The target is an outer membrane protein with a beta-barrel domain, from Aquabacterium.

Target sequence: MMSVASAQLYLGGGMGQARLKLDCSDVVLCDKTDTGGKGYVGYQITPVLALEGTYFNFGKATRKGPGGSASLKSTAIGVGVAGRAEVYKRVTVVGRPGLVTVEAKGAVNAATLVGTSNSSTPQVYFGAAAEVALVKNVKGFAVAHFSKTELDGESGSVRLVTVGLQYGF

Starting minibinder: SKKELKRILRRILRAMRRQFSWYFSAMRKILRRLLRKVGGKNPPLARFIRRLLDNLAWFREEFEEFMEELEEAIEEIEEN

Modelled complex:
């Protein structure tokens, strides 16, 4: 293939807030937030369409109560498509549908019980972003990603909102 | 300065909602067209496409909820 393909590569990453939304049947507070992030590499096929590989860190949700604590850490790796539409000068909106494998790790630490559990489940993701061209080859972005996580028959929604930078080669 | 920032943010947010409304509609149409072509010919694939349609509807709801949160945050800027 032609060398022009290497000039269309881009790399990006950011940090922000991850929100884990769980079944509220047993708990008054069911929403948990933590610091999370993403890193990704992309290949721009056309001015509108790109392929991407992405790593997500959805952070760790921890619940503490009388007698102990429990936690759930989620990360994901996947592939997807980025569709871009310029809406103002230097401002572009990006839609990111894709597929991930979500790894979830649970831990319980109590006086009578200490244990861990793992899962790796296929999930879909969707990202909605705005990008701003800052200088040649560098864009800033803000993105909200939405996906799901599962562990031991329980499922939850995750939302990762990050800000960061993207560099085009 | 704060008034200008708020105006810019509202314009960006409005543009995002417009573009993503189009994205959701387009993806839904594509998936429904694929489901019609698959029909009963490949039941596991048809089930997968129906799951994607359900997930897409869920994504749209989460996106709109997040947009409402952002709109409220922008409105609070002016009260200072």
């Amino acid at each position: 293939m032609m060398s022009v393909a290497s000039a269309q590569l881009y790399l990006g990453g950011g940090m922000g807030q991850a929100r884990l939304k769980l079944d509220c049947s047993d708990v008054v507070l069911c929403d948990k937030t933590d610091t999370g992030g993403k890193g990704y590499v992309g290949y721009q096929i056309t001015p509108v369409l790109a392929l991407e590989g992405t790593y997500f860190n959805f952070g760790k949700a921890t619940r503490k109560g009388p007698g102990g604590s429990a936690s759930l850490k989620s990360t994901a790796i996947g592939v997807g498509v980025a569709g871009r539409a310029e809406v103002y000068k230097r401002v572009t909106v990006v839609g990111r549908p894709g597929l991930v494998t979500v790894e979830a790790k649970g831990a319980v630490n109590a006086a009578t019980l200490v244990g861990t559990s793992n899962s790796s489940t296929p999930q879909v993701y969707f990202g909605a972003a705005a990008e701003v061209a800052l200088v040649k080859n560098v864009k800033g972005f803000a993105v909200a990603h939405f996906s799901k996580t599962e562990l031991d028959g329980e499922s939850g929604s995750v939302r990762l909102v990050t800000v960061g930078l993207q560099y085009g080669f | 300065s704060k008034k200008e920032l708020k105006r810019i943010l509202r314009r960006i947010l409005r543009a995002m909602r417009r573009q993503f409304s189009w994205y959701f509609s387009a993806m839904r149409k594509i998936l429904r067209r694929l489901l019609r072509k698959v029909g009963g010919k490949n039941p596991p694939l048809a089930r997968f496409i129906r799951r994607l349609l359900d997930n897409l509807a869920w994504f749209r709801e989460e996106f709109e909820e997040f947009m409402e949160e952002l709109e409220e945050a922008i409105e609070e800027i002016e009260e200072n």

All structures and binding effects here are computational predictions, with no experimental measurements behind them.

Q: The binder's N55, in helix 2, rests against the target's V124 and hydrogen-bonds to its K148. What does N55E do?

A: Predicted binding is essentially unchanged, so the starting design remains the incumbent. The glutamate forms a salt bridge with K148 but leaves V124, probably an even trade.

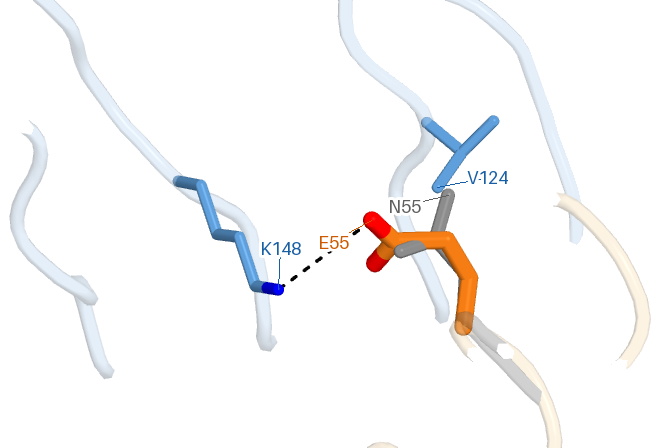
N55E near the target's V124 and K148, with the old side chain gray, the new one orange and target residues blue. In every panel, a dashed line is a polar contact in that particular model; the description keeps to bonds found in a majority of the models.

Q: In helix 1, R11 lies against the target's Y88, and F20 covers its V93, V94, G95, F126 and A128. How does R11L/F20G fare?

A: Computed binding goes down, and the candidate is dropped. It cannot be placed reliably on the target. Losing a broad aromatic contact may hurt in this design, but the two mutations cannot be separated.

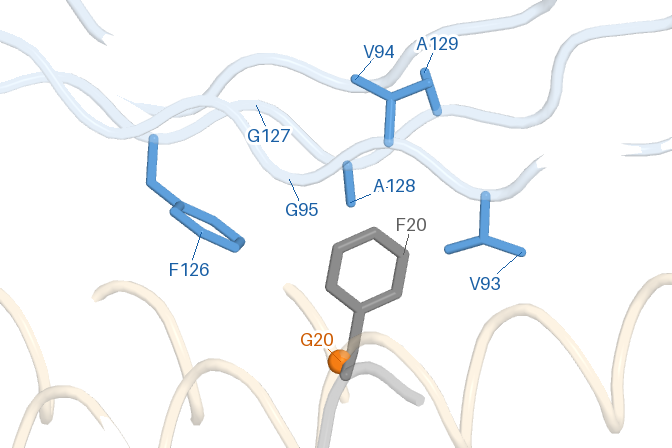
F20G laid onto the earlier design's pose, near the target's V93 to G95 and F126 to A129.

Q: The binder's Q19 touches the target's A85 and V93, while Y23 lies over target G95 and hydrogen-bonds to the backbone of G83. What about Q19M/Y23S?

A: Predicted binding is reduced, and the incumbent stays. The binder shifts, with M19 meeting the target's G83 and V93 to G95, and S23 its F126. The binder's F20 loses V93 to G95, and fresh contacts elsewhere apparently do not compensate.

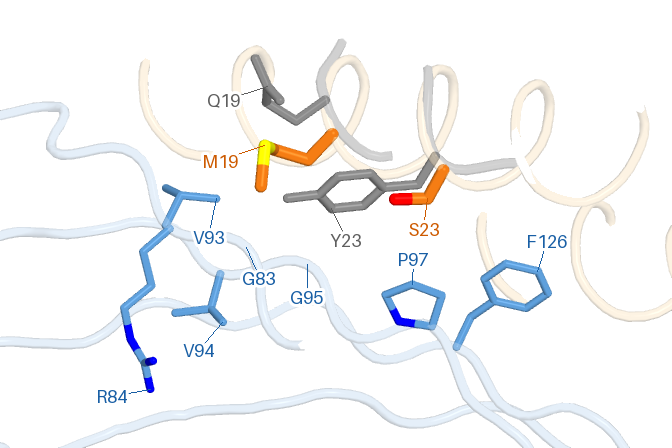
Q19M/Y23S, with the old binder laid onto the new pose, near the target's G83, V93 to G95 and F126.

Q: Next is I12F/Y23A/F24K/N55L. I12 has no steady partner, Y23 meets the target's G83 and G95, F24 its F126, and N55 its V124 and K148. What happens?

A: Computed binding goes down sharply, leaving no trustworthy pose, and nothing is kept. Removing two aromatic rings and putting a charge beside a greasy surface could explain it, though no single mutation can be blamed.

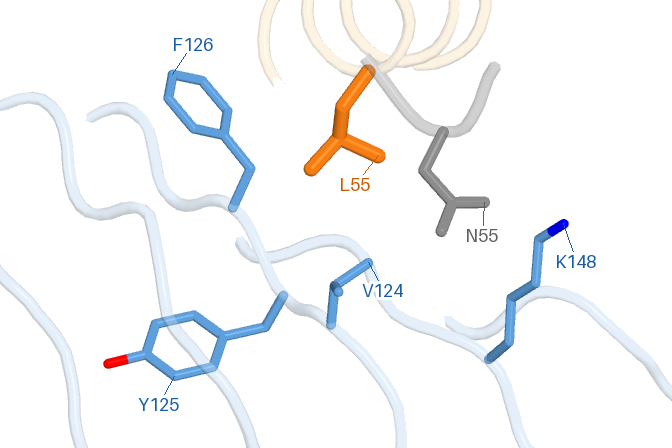
N55L beside the target's V124, Y125, F126 and K148.

Q: The binder's F59, in helix 2, spans the target's V124, Y125, F126 and F146. What follows from F59V?

A: Predicted binding is greatly improved, and this becomes the incumbent. The valine keeps only F146, and the binder moves. Its I12 gains the target's V93 and A130, its A15 trades V87 for V93, and its F20 leaves V93 and V94. The bulky ring may have kept the helices from settling against the barrel, so a residue with many contacts is not necessarily a good fit.

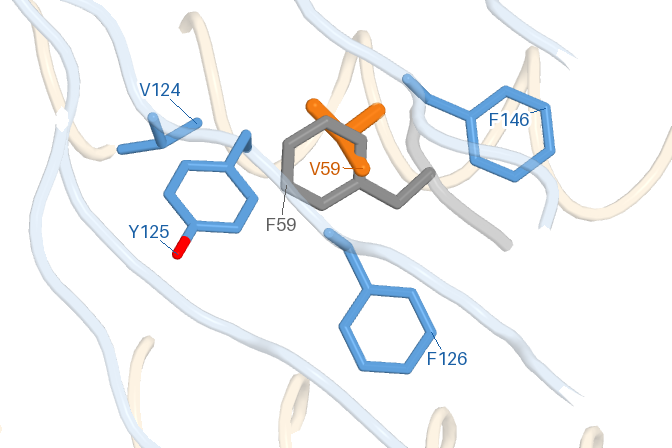
F59V with the target's V124, Y125, F126 and F146.

Q: The binder's R7 grazes the target's Y88, R11 hydrogen-bonds to its V87 backbone, L56 brushes its V124, and F66 covers its A144, F146, R159 and V161. How does R7E/R11K/L56V/F66I do?

A: There is a large drop in computed binding, and the incumbent holds. No dependable pose emerges. Isoleucine may cover less of the patch beneath F66, but the other mutations could matter as much.

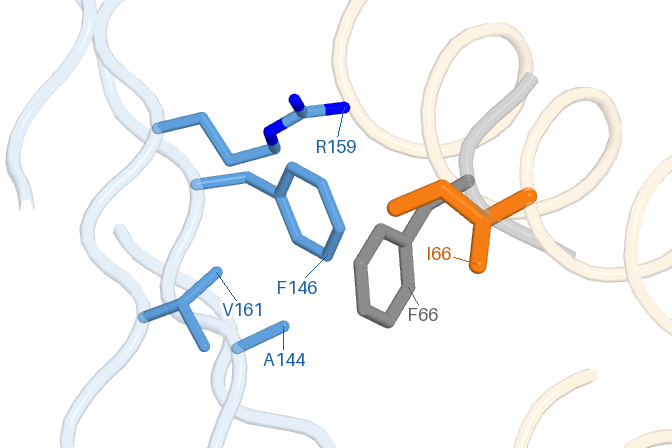
F66I against the target's A144, F146, R159 and V161.

Q: The binder's Q19 now hydrogen-bonds to the target backbone at G83 and G95. What does Q19M do alone?

A: It leaves predicted binding about unchanged and is not adopted. Methionine lies against the target's R84, A85, V93 and V94, so nonpolar contact seems to replace the hydrogen bonds at little cost or gain.

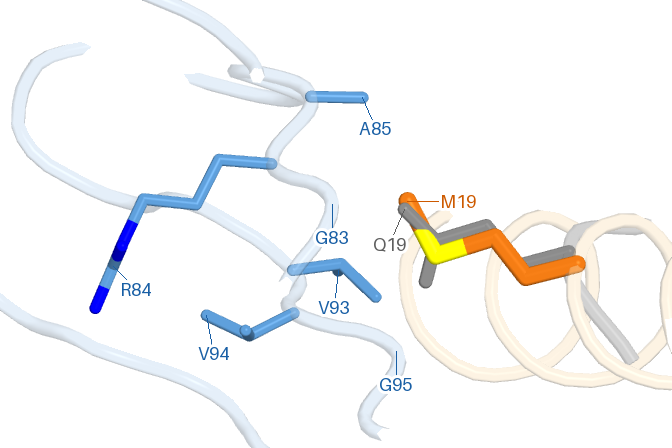
Q19M among the target's G83 to A85 and V93 to G95.

Q: In helix 2, F63 sits against the target's F126 and F146. What is the effect of F63L?

A: Predicted binding is greatly reduced, so F63 stays. Leucine reaches both rings, but helix 1 rearranges: I12 loses the target's V93 and A130, and A15 returns from V93 to V87. This undoes contacts that came with F59V, suggesting that the ring at 63 helps set the whole binder's position.

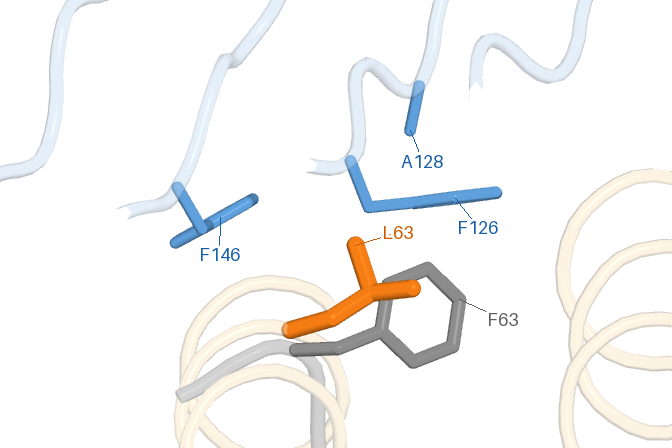
F63L with the target's F126, A128 and F146.

Q: The binder's I8 touches the target's Y88, R11 its V87, F48 its P122, and R51 pairs with its E150. What comes of I8V/R11T/F48Y/R51K?

A: Computed binding is roughly unchanged, and the incumbent is retained. V8, Y48 and K51 keep the same partners, while T11 hydrogen-bonds to target Y88. Largely preserving the chemistry probably explains the tolerance.

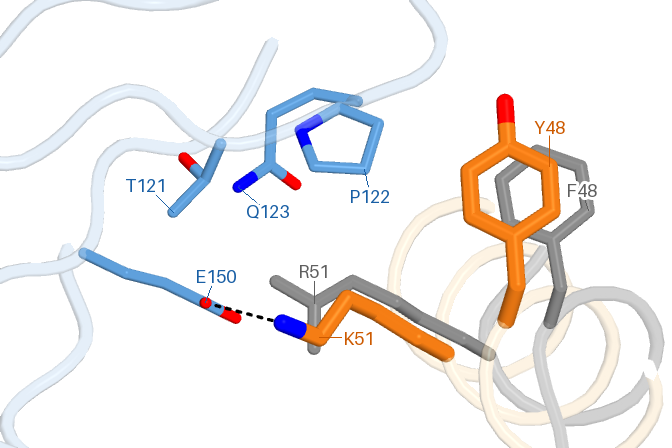
R51K and F48Y near the target's T121 to Q123 and E150.

Q: With I8 against the target's Y88 and F20 against its F126, how does I8V/F20G fare?

A: Computed binding goes up, and both mutations join the incumbent. V8 keeps Y88, while G20 only skims F126. The binder's F24 now meets that ring, and V59 adds the target's V124 and S147. Less bulk may allow a closer approach, though neither mutation is tested alone. F20G was part of a losing candidate earlier, but with a different partner mutation and before F59V had pulled F20 off much of its patch.

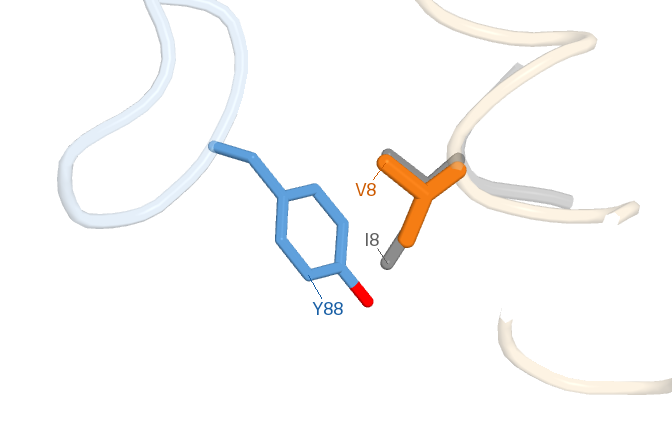
I8V beside the target's Y88.

Q: The binder's Y23 touches the target's P97 and F126, F48 its P122, and W58 its K148 and S155 to S157. R60 has no regular partner. What does Y23S/F48T/W58E/R60E do?

A: Predicted binding is improved, making this the new incumbent. S23 keeps both partners, T48 only grazes P122, E58 forms a salt bridge with K148, and E60 stays clear of the target. In helix 1, M16 gains the target's V93 and M27 its P97, while I12 leaves V93 and A130. An acid plausibly suits the lysine and its polar neighbors better than tryptophan does, but credit belongs to the whole set.

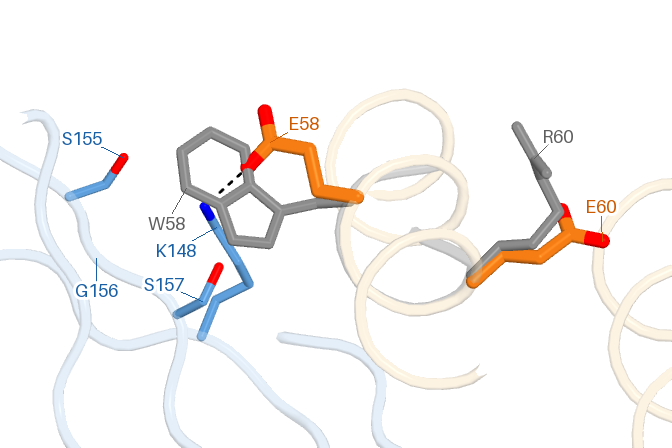
W58E and R60E, with the target's K148 and S155 to S157.

Q: The binder's L52 rests on the target's Q123 and V124, and F63 on its F126, A128 and F146. What about L52M/F63I?

A: Computed binding goes down steeply, and the candidate is discarded. M52 swaps Q123 for the target's L99, I63 loses A128, and the binder's Q19 leaves target G95. Given the F63L result, the missing ring is the likelier cause, although L52M may contribute.

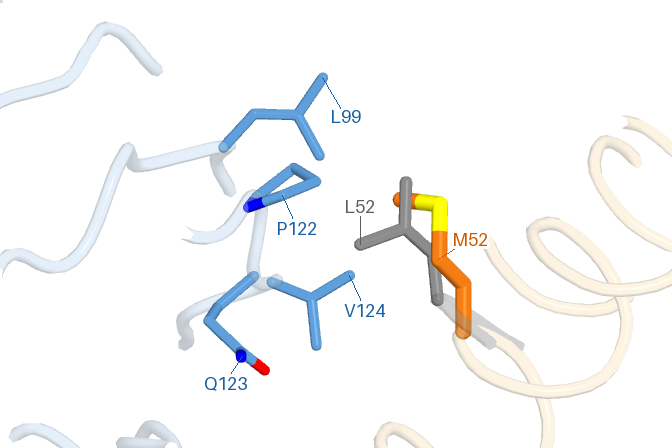
L52M near the target's L99 and P122 to V124.

Q: K3 and A57 make no lasting target contact, Q19 touches the target's G95, and G20 skims its F126. How does K3R/Q19M/G20A/A57D turn out?

A: With predicted binding about unchanged, the incumbent stands. M19 adds the target's G83 and R84, A20 meets F126, and R3 and D57 remain unengaged. The binder's I12 loses target V91 and F63 loses A128, perhaps offsetting the gains. Position 20 appears to have room for a methyl group.

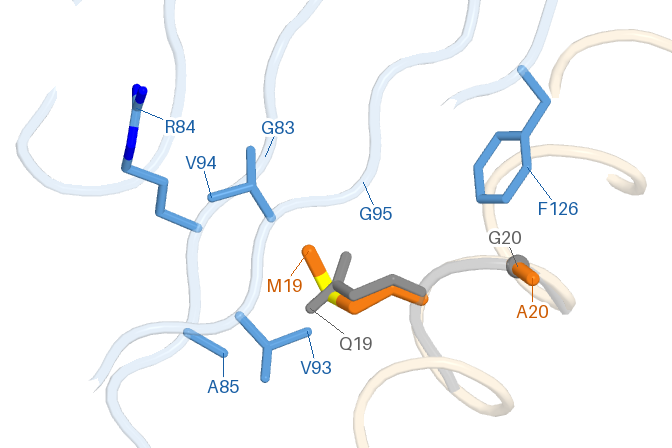
Q19M and G20A near the target's G83 to A85, V93 to G95 and F126.

Q: The binder's E62 forms a salt bridge with the target's K21 and touches its S157. What does E62D change?

A: Predicted binding is virtually unchanged, and E62 is kept. The shorter acid loses K21, but hydrogen-bonds to S157 and touches target F146, apparently a comparable arrangement.

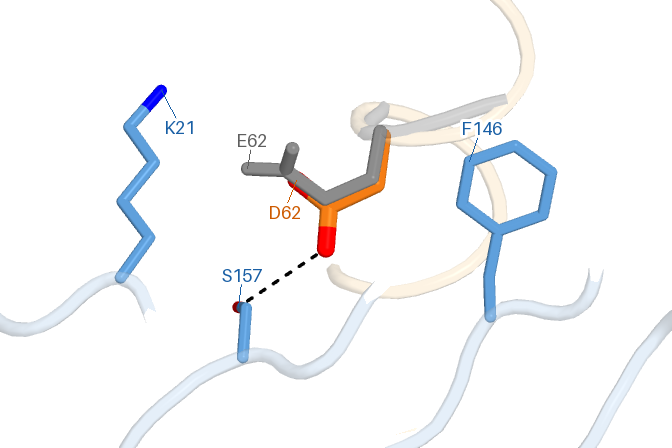
E62D with the target's K21, F146 and S157.

Q: R11 meets the target's V87 backbone and Y88, I12 its V91, A15 its V93, and E62 its K21 and S157. What happens with R11M/I12W/A15L/E62D?

A: Computed binding stays about level, so none is carried forward. M11 touches V87, L15 touches V87 and V93, and D62 behaves as before. W12 spreads over the target's V87, V93, A129 and A130, hydrogen-bonding to the A129 backbone. The binder's M16 loses A129 and A130, so the tryptophan may mostly take over surface that was already covered.

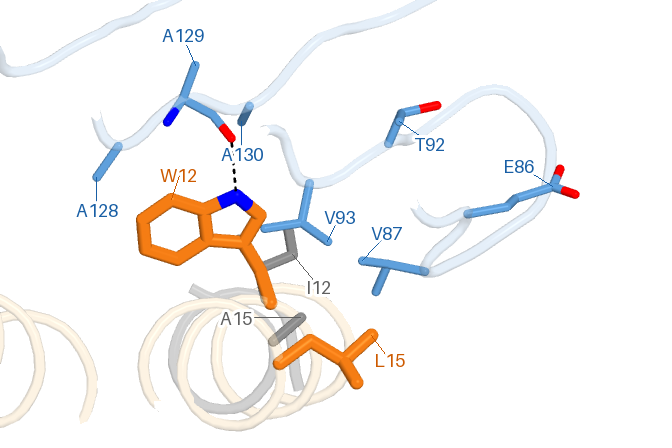
I12W and A15L near the target's V87, V93 and A128 to A130.

Q: The binder's A15 touches the target's V93, Q19 its G95, F24 its F126, and L52 its Q123 and V124. How does A15V/Q19N/F24L/L52V do?

A: Predicted binding is reduced, and the incumbent remains. V15 adds target V87, N19 hydrogen-bonds to the G83 backbone, L24 keeps F126, and V52 retains only V124. The binder's R11 loses its backbone hydrogen bond to V87. That loss or the smaller side chains at 24 and 52 could be responsible, but the contacts do not settle it.

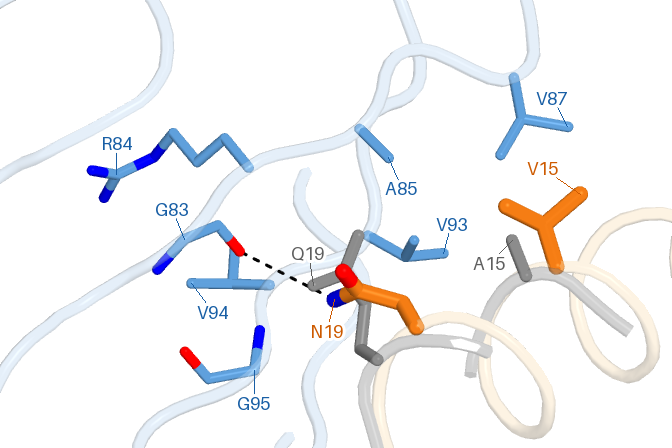
Q19N and A15V near the target's G83 to A85, V87 and V93 to G95.

Q: Q19 lies against the target's G95, and E75 has no steady partner. What does Q19M/E75D do?

A: Predicted binding is effectively unchanged, and neither mutation is kept. M19 adds the target's G83, R84, A85 and V93, while D75 stays unengaged. Once again, methionine's wider reach brings no clear benefit.

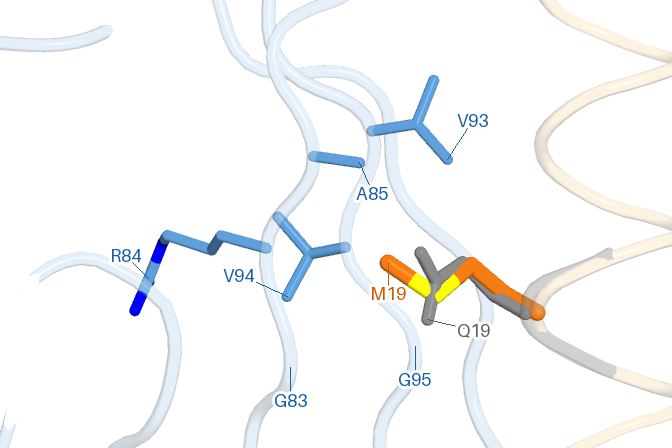
Q19M against the target's G83 to A85 and V93 to G95.

The best design overall carries I8V/F20G/Y23S/F48T/W58E/F59V/R60E. Its predicted binding is greatly improved over the start, and its interface is modelled with confidence.

Final sequence: SKKELKRVLRRILRAMRRQGSWSFSAMRKILRRLLRKVGGKNPPLARTIRRLLDNLAEVEEEFEEFMEELEEAIEEIEEN

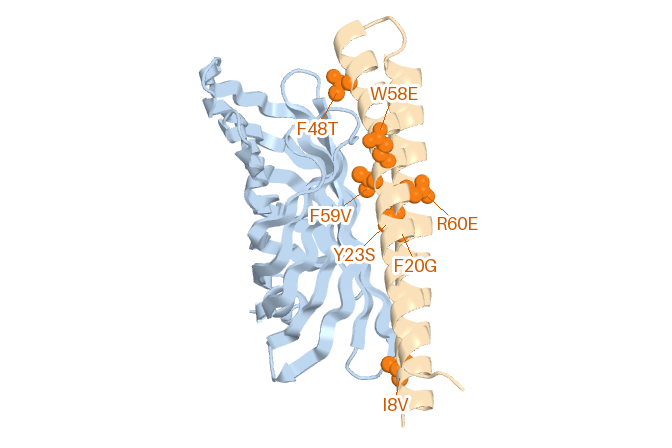
The final complex, with the target pale blue, the binder pale orange and side chains that differ from the start as orange spheres.

The predictions favor a close, mostly nonpolar fit around the target's F126 and F146. The firmest preferences, each shown by a lone mutation, are valine over phenylalanine at binder position 59 and phenylalanine over leucine at 63. The binder's F24 and F66 also meet these rings, and candidates replacing them fared worse, though always with other mutations. Around this center, the binder's M16 covers the target's V93 and A128 to A130, while M27, L52 and L56 gather at its V124. Small residues at 20 and 23 suit the design once V59 is present.

At the edge, the favored design offers acids to the target's positive charges: E58 to K148, E62 and E65 to K21, and E69 to R159. Binder position 62 also accepts aspartate, and 19 takes glutamine or methionine. The predictions argue against bulk at 59, against removing the ring at 63, and against assuming that more contacts mean tighter binding.